The starting design was a 77-residue minibinder that sat with three helices against a 4'-phosphopantetheinyl transferase domain-containing protein from Agaricomycetes. All structures and binding effects described here were computed, not measured.

Target sequence: MGVLGIGIDLLHIPRFRAVLARRGPTKMVQRILTAKERDEYLTLREDAHRLRFLGVRWAVKEAAYKALYPSFRLTWKDLSFTREGASPKPILNLESPTPGNPHLKMHASVSHDGEYIIAQVLAEHLP

Starting binder: GRYEFTEEAKRLVERLIEKAAERGGLPGQDLREAFEEAKEEGDPDEFREELEEFRDPIVPDDEELRELVEEVLEALQ

Folding the sequences together gives this model.
């Protein structure tokens, strides 16, 4: 029972926007978002909201990767960051039944200010 | 036809992918998948195209990664 790791990712929004402009958002969405996350993404109508949605998922998933590397080598689709029921904030979940997936719990916190998004993930074993 | 990666190119790509994984690299996992597929199909140009598309996400502010990306691109030309 204890902490497996902590990961942090800092995302510079203008640089992320430039990557999206070069690649187009459709390919990024297909690569980094699960089906549930894509459904939520598509309900957003404003470009600024869509950009933030993608940036948050990028940063949270990178933080999760860092929290568990090298013991787990996660991929984008192993993770989803979605609202569940009446929850006031999204929850980070491990999606696929990956071999060596014990009772793993991840706790995510995200903040943004000005030109930055920061994400932190704490991963722990549950009893 | 298609052609195969040289041994030097394979060594450099492996180094790049592992370095990206160390520096917080979900994009490195994407490159791993692309590399394995390109090796199986004998199509190094497909990997080169993938690397060029993901250059920015892999090498934000890491000079070692940026240099290694350029070395790999040279080895694949």
């Amino acid at each position: 029972m204890g902490v497996l790791g902590i990961g942090i990712d800092l995302l510079h929004i203008p640089r992320f926007r430039a990557v999206l402009a070069r690649r187009g958002p459709t390919k990024m969405v297909q690569r980094i978002l699960t089906a549930k996350e894509r459904d939520e993404y598509l309900t957003l109508r404003e470009d600024a909201h869509r950009l933030r949605f993608l940036g948050v998922r990028w940063a949270v998933k990178e933080a999760a990767y860092k929290a568990l590397y090298p013991s787990f080598r996660l991929t984008w689709k192993d993770l989803s960051f979605t609202r569940e029921g009446a929850s006031p904030k999204p929850i980070l979940n491990l999606e696929s039944p990956t071999p060596g997936n014990p009772h793993l719990k991840m706790h995510a916190s995200v903040s943004h200010d000005g030109e930055y998004i920061i994400a932190q993930v704490l991963a722990e074993h549950l009893p | 036809g298609r052609y195969e990666f040289t041994e030097e190119a394979k060594r450099l790509v492996e180094r790049l992918i592992e370095k990206a994984a160390e520096r917080g690299g979900l994009p490195g996992q994407d490159l791993r998948e692309a590399f394995e597929e390109a090796k199986e199909e004998g199509d190094p140009d497909e990997f080169r195209e993938e690397l060029e598309e993901f250059r920015d996400p892999i090498v934000p502010d890491d000079e070692e990664l940026r240099e290694l990306v350029e070395e790999v691109l040279e080895a694949l030309q």

On binder helix 2, L26 nestled among target K61, E62, Y65, T75 and W76, and P27 lay against target W58 and W76. Binder Q29 and D30 hydrogen-bonded to the target's R73 backbone and W76, respectively. Helix 1 met target Y65 and Y69 through A21, while helix 3 paired its acidic E50, E53 and D56 with target R31, K27 and R22.

## Design 1: Q29W

Q29W was predicted to diminish binding relative to the starting design. The glutamine had rested on target Y65 while hydrogen-bonding to the backbone of target R73. Tryptophan probably could not reproduce that geometry, although no reliable pose emerged to confirm it.

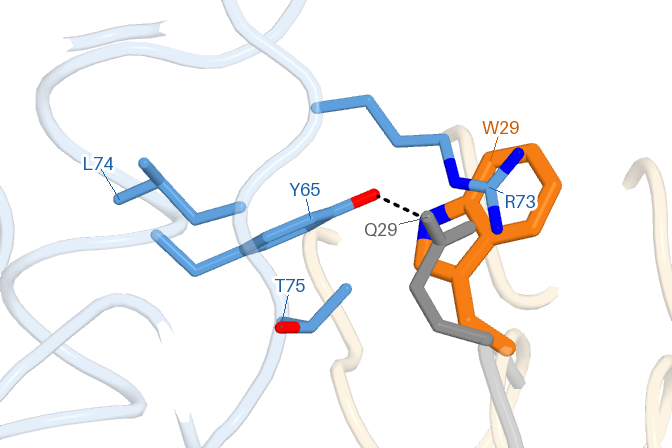
Q29W beside target Y65, R73, L74 and T75, with the old side chain gray, the new one orange and target residues blue. Only one of the repeated predictions is pictured each time, with dashes for its possible hydrogen bonds; the discussion ignores those that don't recur across predictions.

## Design 2: P27I, Q29L, F54Q, P60Y

With P27I, Q29L, F54Q and P60Y, the modelled interface deteriorated sharply, and the binder could not be placed with confidence. Leucine lacks the hydrogen-bonding amide of Q29, and binder P27 and F54 had supplied packing against the target's tryptophans and R31, respectively. Any of these changes could have contributed.

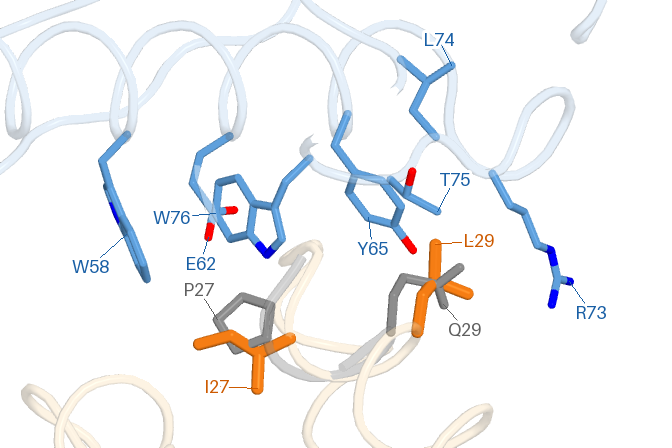
Q29L and P27I with target W58, E62, Y65, R73 and W76.

## Design 3: A21I, F54E, P60Y

Combining A21I, F54E and P60Y was predicted to diminish binding. Binder A21 had sat close to target Y65 and Y69, F54 had leaned on target R31, and P60 had only grazed target R15. Crowding or lost aromatic packing may have been responsible, but the new pose was too uncertain to tell.

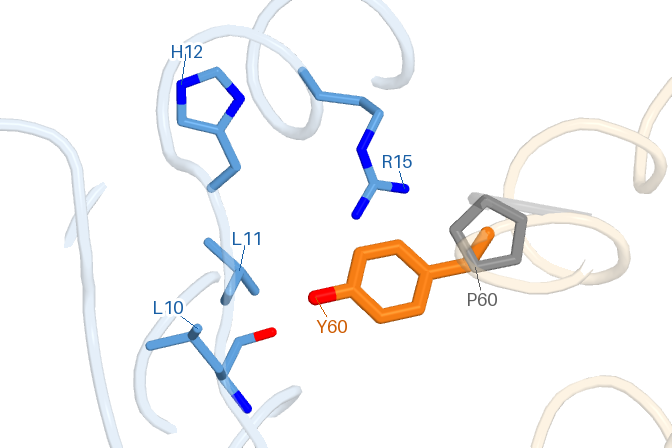
P60Y laid onto the earlier pose, near target L10, L11, H12 and R15.

## Design 4: E33L

The modelled interface improved with E33L, making this the best design so far. The helix 2 glutamate had made no lasting target contact, whereas leucine brushed target T75, whose methyl group may suit a nonpolar neighbor. Elsewhere, binder E22 replaced A21 against target Y69, and binder D56 gained packing with target V19 and a salt bridge to target R23. Some of the benefit may therefore have been indirect.

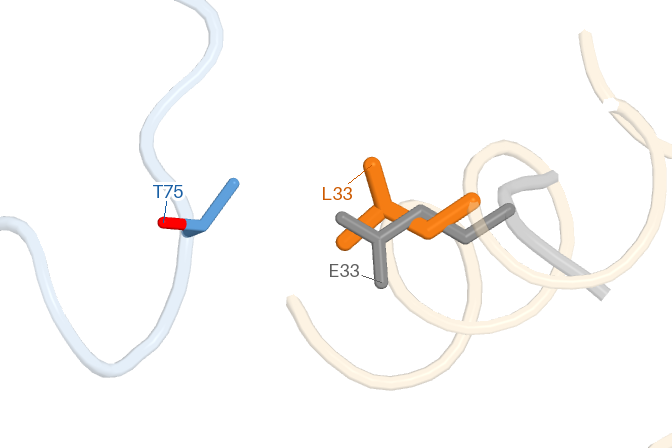
E33L next to target T75.

## Design 5: P57V

Added to the E33L design, P57V was predicted to diminish binding. The helix 3 proline had lain against target R15 and V19; valine instead met target R23 and made a backbone hydrogen bond to target R22. Meanwhile, helix 1 lost its links to target Y65, Y69 and R73, which perhaps outweighed the local gains.

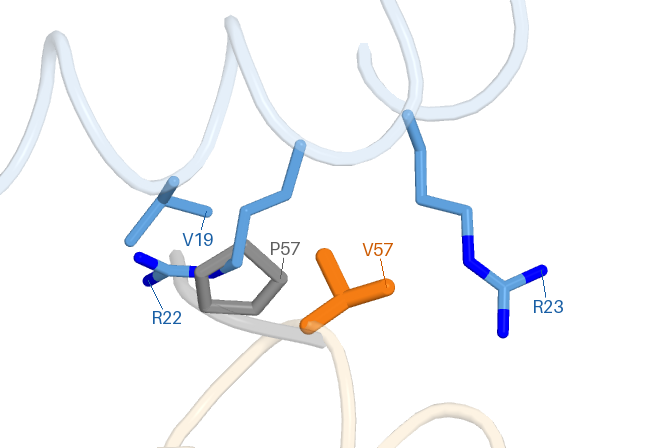
P57V with target V19, R22 and R23, the old binder laid onto the new pose.

## Design 6: P27A, D43N, P57V

P27A, D43N and P57V together made the modelled interface deteriorate greatly. Binder A27 kept target W58 and gained a backbone hydrogen bond to target E62, but lost target W76. Binder V57 retained proline's partners, and loop position 43 stayed off the interface. Binder E18 and Q29 both lost their bonds to target R73, suggesting a disturbance beyond the mutated sites.

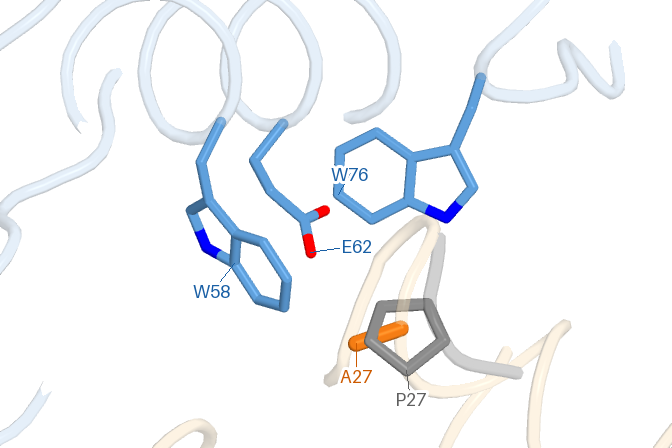
P27A with target W58, E62 and W76.

## Design 7: E18K, L26Q, E52Q, D56N

The set E18K, L26Q, E52Q and D56N was predicted to diminish binding severely, and left no dependable pose. It put a polar amide in leucine's largely aromatic pocket, reversed the charge facing target R73, and neutralized the aspartate paired with target R22 and R23. Each was a plausible cost, though none was isolated.

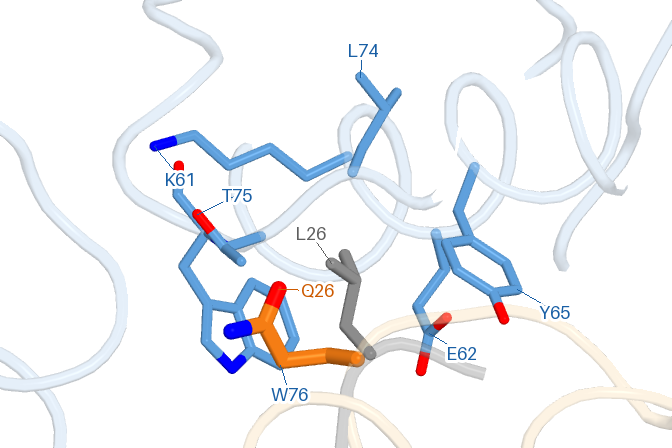
L26Q laid onto the earlier pose, among target K61, E62, Y65, L74, T75 and W76.

## Design 8: D30N, E53D, D56E

The modelled interface deteriorated markedly with D30N, E53D and D56E. The original acids had formed salt bridges across target R22, R23 and R31, and the variant had no trustworthy placement. Salt bridges depend on both charge and reach, so even these conservative swaps could have disrupted the network.

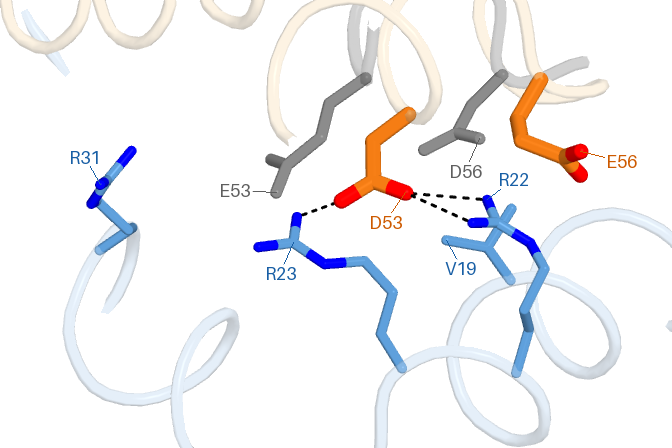
E53D and D56E with target V19, R22, R23 and R31.

## Design 9: G24A, E37D, P57V

G24A, E37D and P57V were jointly predicted to boost binding, and joined E33L in the best design so far. Binder V57 now lay against target V19, R22 and R23, and binder Q29 added a hydrogen bond to the target's L74 backbone, although binder D56 lost its bridge to target R22.

Binder position 24 still only skimmed target E62, and position 37 remained out of contact. Since P57V alone had been unfavorable, one or both companions evidently mattered, perhaps through alanine steadying the end of helix 1.

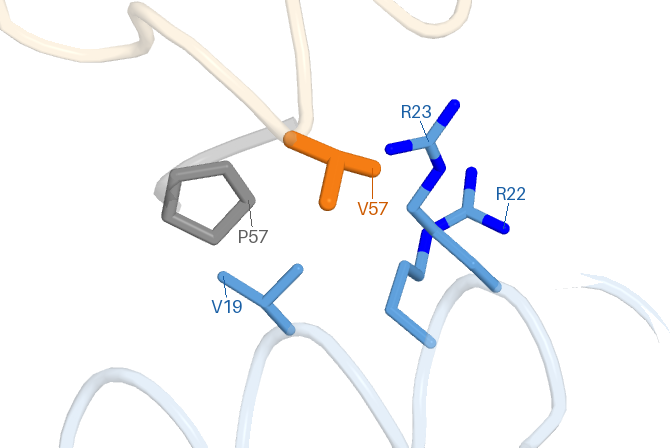
P57V beside target V19, R22 and R23, with the old binder laid onto the new pose.

## Design 10: E18A, E22R, G25K, I58A

With E18A, E22R, G25K and I58A, the modelled interface deteriorated. The new loop lysine formed a salt bridge with target E62 but also approached the like-charged target K66. Binder A18 could not keep the bridge to target R73, binder A58 lost target R15 and R23, and the new arginine scarcely reached target Y69. The pose shifted, and the added ion pair apparently did not repay these losses.

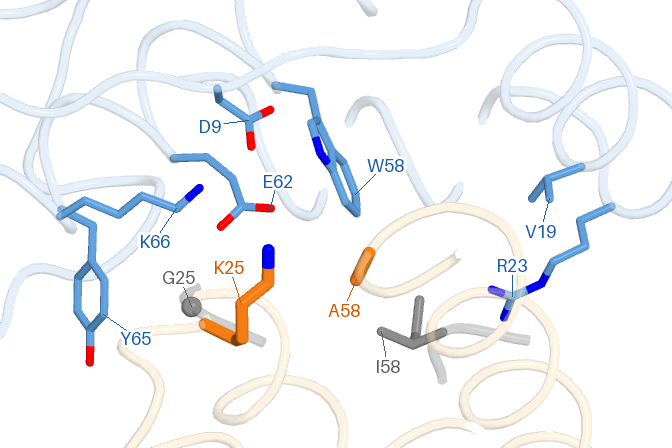
G25K and I58A with target V19, R23, W58, E62, Y65 and K66.

## Design 11: P27A

On its own, P27A was predicted to diminish binding substantially. Alanine again kept target W58, lost target W76 and hydrogen-bonded to target E62 through its backbone, which has an NH that proline lacks. Binder Q29 also lost its hold on target R73. In this setting, the proline ring may have helped seat helix 2.

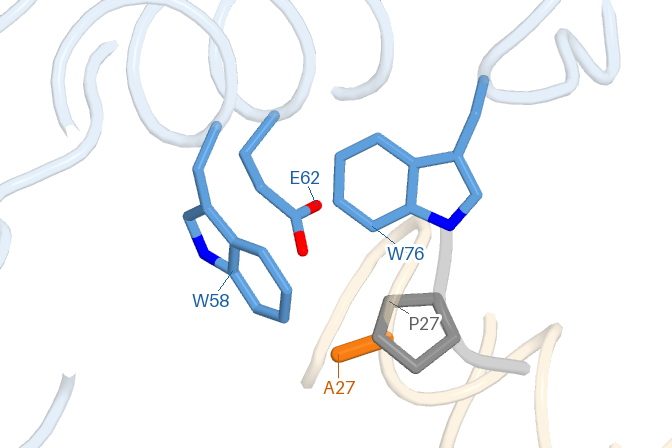
P27A near target W58, E62 and W76.

## Design 12: A9Q, P27A, L31I, K39L

The modelled interface improved when A9Q, P27A, L31I and K39L came together, and all four were carried into the best design so far. Binder A27 made the same contacts as in design 11, but this time binder Q29 kept its hydrogen bond to target R73.

None of the other three mutated residues touched the target steadily, so direct contacts did not explain the reversal. They may have adjusted the binder's own packing, but none could be credited individually.

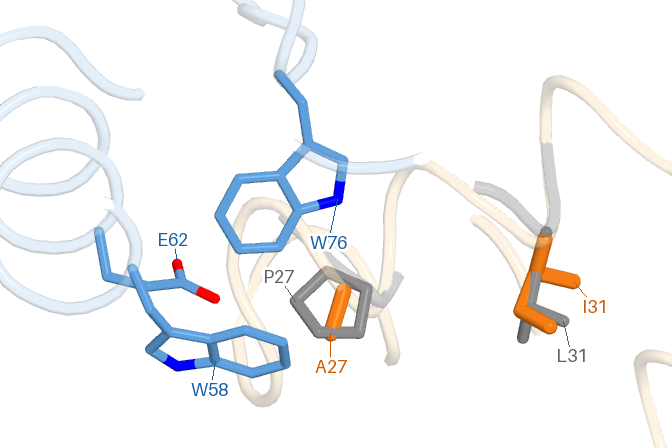
P27A and L31I with target W58, E62 and W76.

## Design 13: E18K, Q29I, D56L

E18K, Q29I and D56L were predicted to diminish binding greatly, with no credible pose remaining. Lysine put a positive charge where glutamate had paired with target R73, and isoleucine's side chain could not hydrogen-bond to the backbone of target R73 and L74. Both changes plausibly loosened that loop's contact with the binder. Binder D56 had by now only grazed target R22.

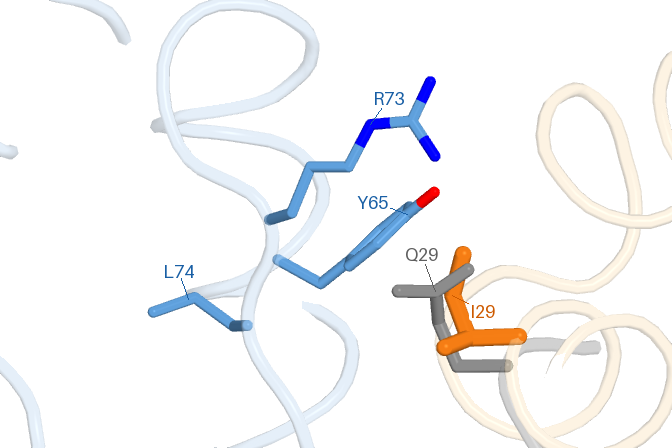
Q29I beside target Y65, R73 and L74.

## Design 14: L26Y

L26Y caused the modelled interface to deteriorate severely. Leucine had been enclosed by target K61, E62, Y65, L74, T75 and W76, whereas the tyrosine variant could not be reliably positioned. The pocket probably suited a compact, nonpolar side chain, a reading also consistent with the design containing L26Q.

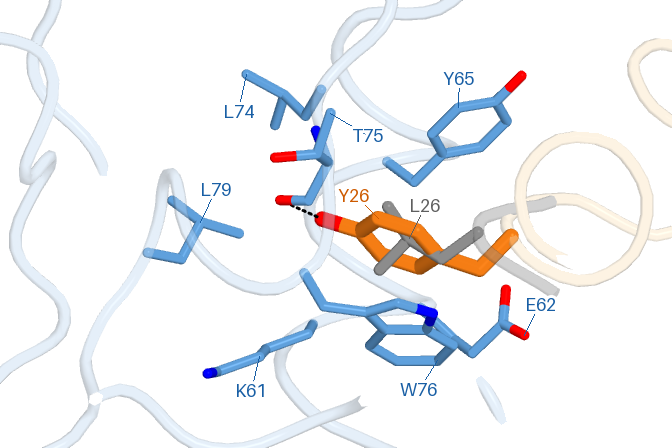
L26Y among target K61, E62, Y65, L74, T75, W76 and L79.

## Design 15: A21I

Tested alone, A21I was predicted to diminish binding sharply. Isoleucine reached target Y69 but gave up alanine's backbone hydrogen bond to target Y65. Binder Q29 also lost its bond to target R73, and binder L33 left target T75. The branched side chain may have propped helix 1 away from the surface.

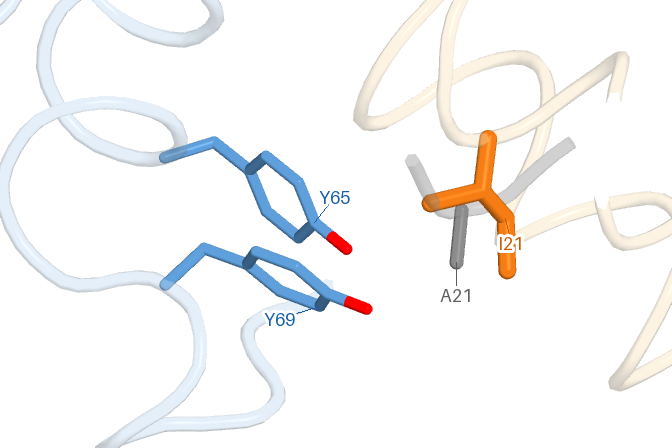
A21I with target Y65 and Y69.

## Design 16: V13I, Q29E, V57Q

The modelled interface deteriorated greatly under V13I, Q29E and V57Q. Binder E29 gained a salt bridge to target R73 and a hydrogen bond to target Y65, yet lost the bonds to the target's loop backbone, presumably because glutamate cannot donate them. Binder Q57 made only glancing contact where valine had packed, and position 13 stayed clear of the target. The individual costs could not be separated.

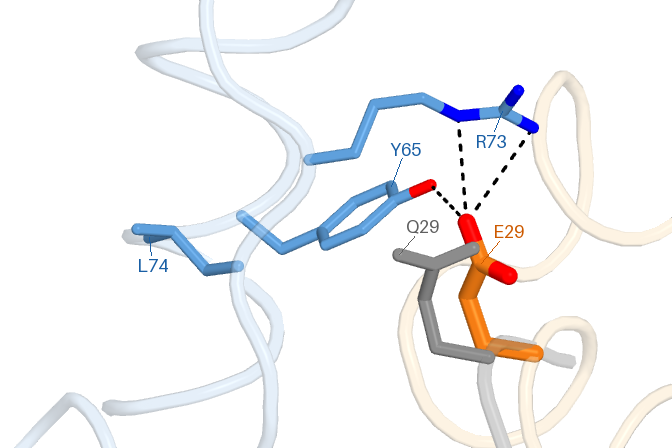
Q29E with target Y65, R73 and L74.

## Design 17: D56G

D56G was predicted to diminish binding by a wide margin. Local contacts offered little explanation, since aspartate had merely brushed target R22 and glycine did the same to target R15 and V19. Glycine's flexibility may have unsettled helix 3, which would fit the distant losses at target Y65, R73 and T75.

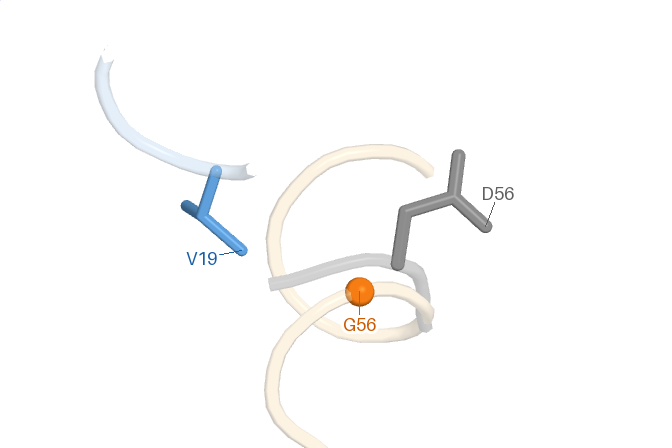
D56G near target V19, the old binder laid onto the new pose.

## Design 18: A27I

With A27I, the modelled interface deteriorated steeply. Isoleucine recovered target W76 while keeping target W58 and E62, but binder Q29 lost its bond to target R73 and binder L33 came off target T75. The added bulk seemingly improved local packing at the expense of the rest of helix 2.

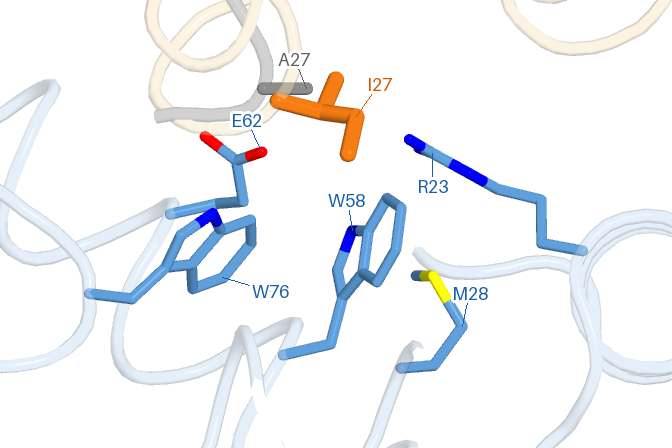
A27I with target R23, M28, W58, E62 and W76.

## Design 19: L33F

L33F was predicted to diminish binding strongly. Leucine had settled against target T75, whereas phenylalanine found no stable partner. Binder L26 also lost target L74, and binder Q29 lost its bond to target R73. Given that glutamate had also made no steady contact here, the site appeared to prefer a moderately sized aliphatic group.

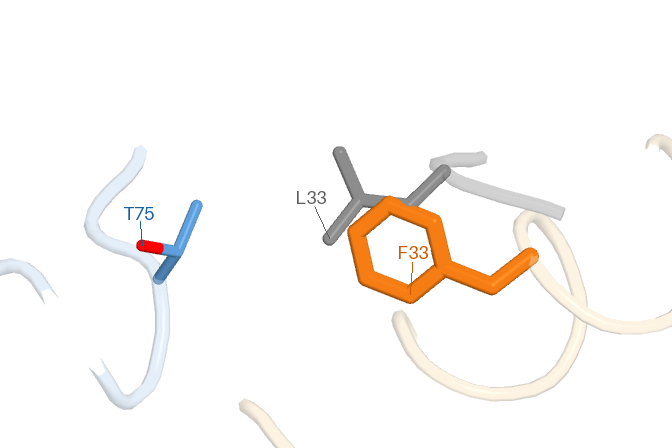
L33F next to target T75.

## The best design and what the target wants

Design 12 was the best overall, with a confidently modelled interface that had improved greatly over the start. It carried A9Q, G24A, P27A, L31I, E33L, E37D, K39L and P57V.

Final sequence: GRYEFTEEQKRLVERLIEKAAERAGLAGQDIRLAFEDALEEGDPDEFREELEEFRDVIVPDDEELRELVEEVLEALQ

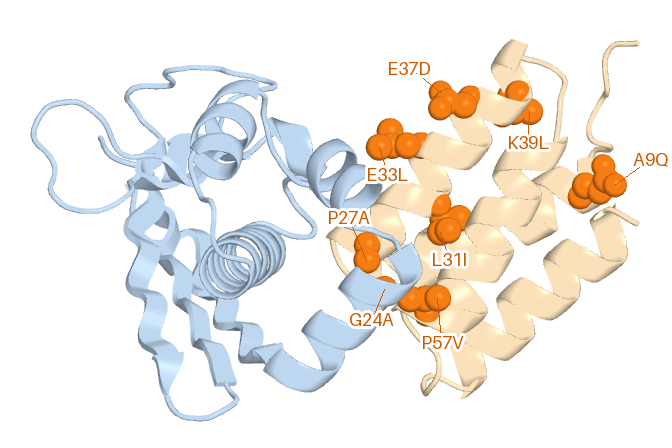
The final complex, with the target pale blue, the binder pale orange and side chains that differ from the start as orange spheres.

The predictions favored an interface centered on binder helix 2. That meant leucine at 26 in the pocket around target Y65 and W76, glutamine at 29 to bond with the backbone of target R73 and L74, aspartate at 30 for target R31 and W76, and leucine at 33 against target T75. On helix 1, they favored a small A21 beside target Y65 and an acidic E18 opposite target R73. On helix 3, E50 and E53 complemented the target's basic R23, K27 and R31, V57 covered target V19 and R22, and the I58 backbone bonded to target R15. Support for these acids came from contacts and combined mutations, so it was less direct.

The predictions argued against extra bulk at binder positions 21, 26, 27, 29 and 33, and against glycine at 56. New local contacts generally did not pay when Q29 lost its backbone partner. Binder A27 and V57 were favored only alongside other mutations, so both should be judged in the context of the surrounding binder.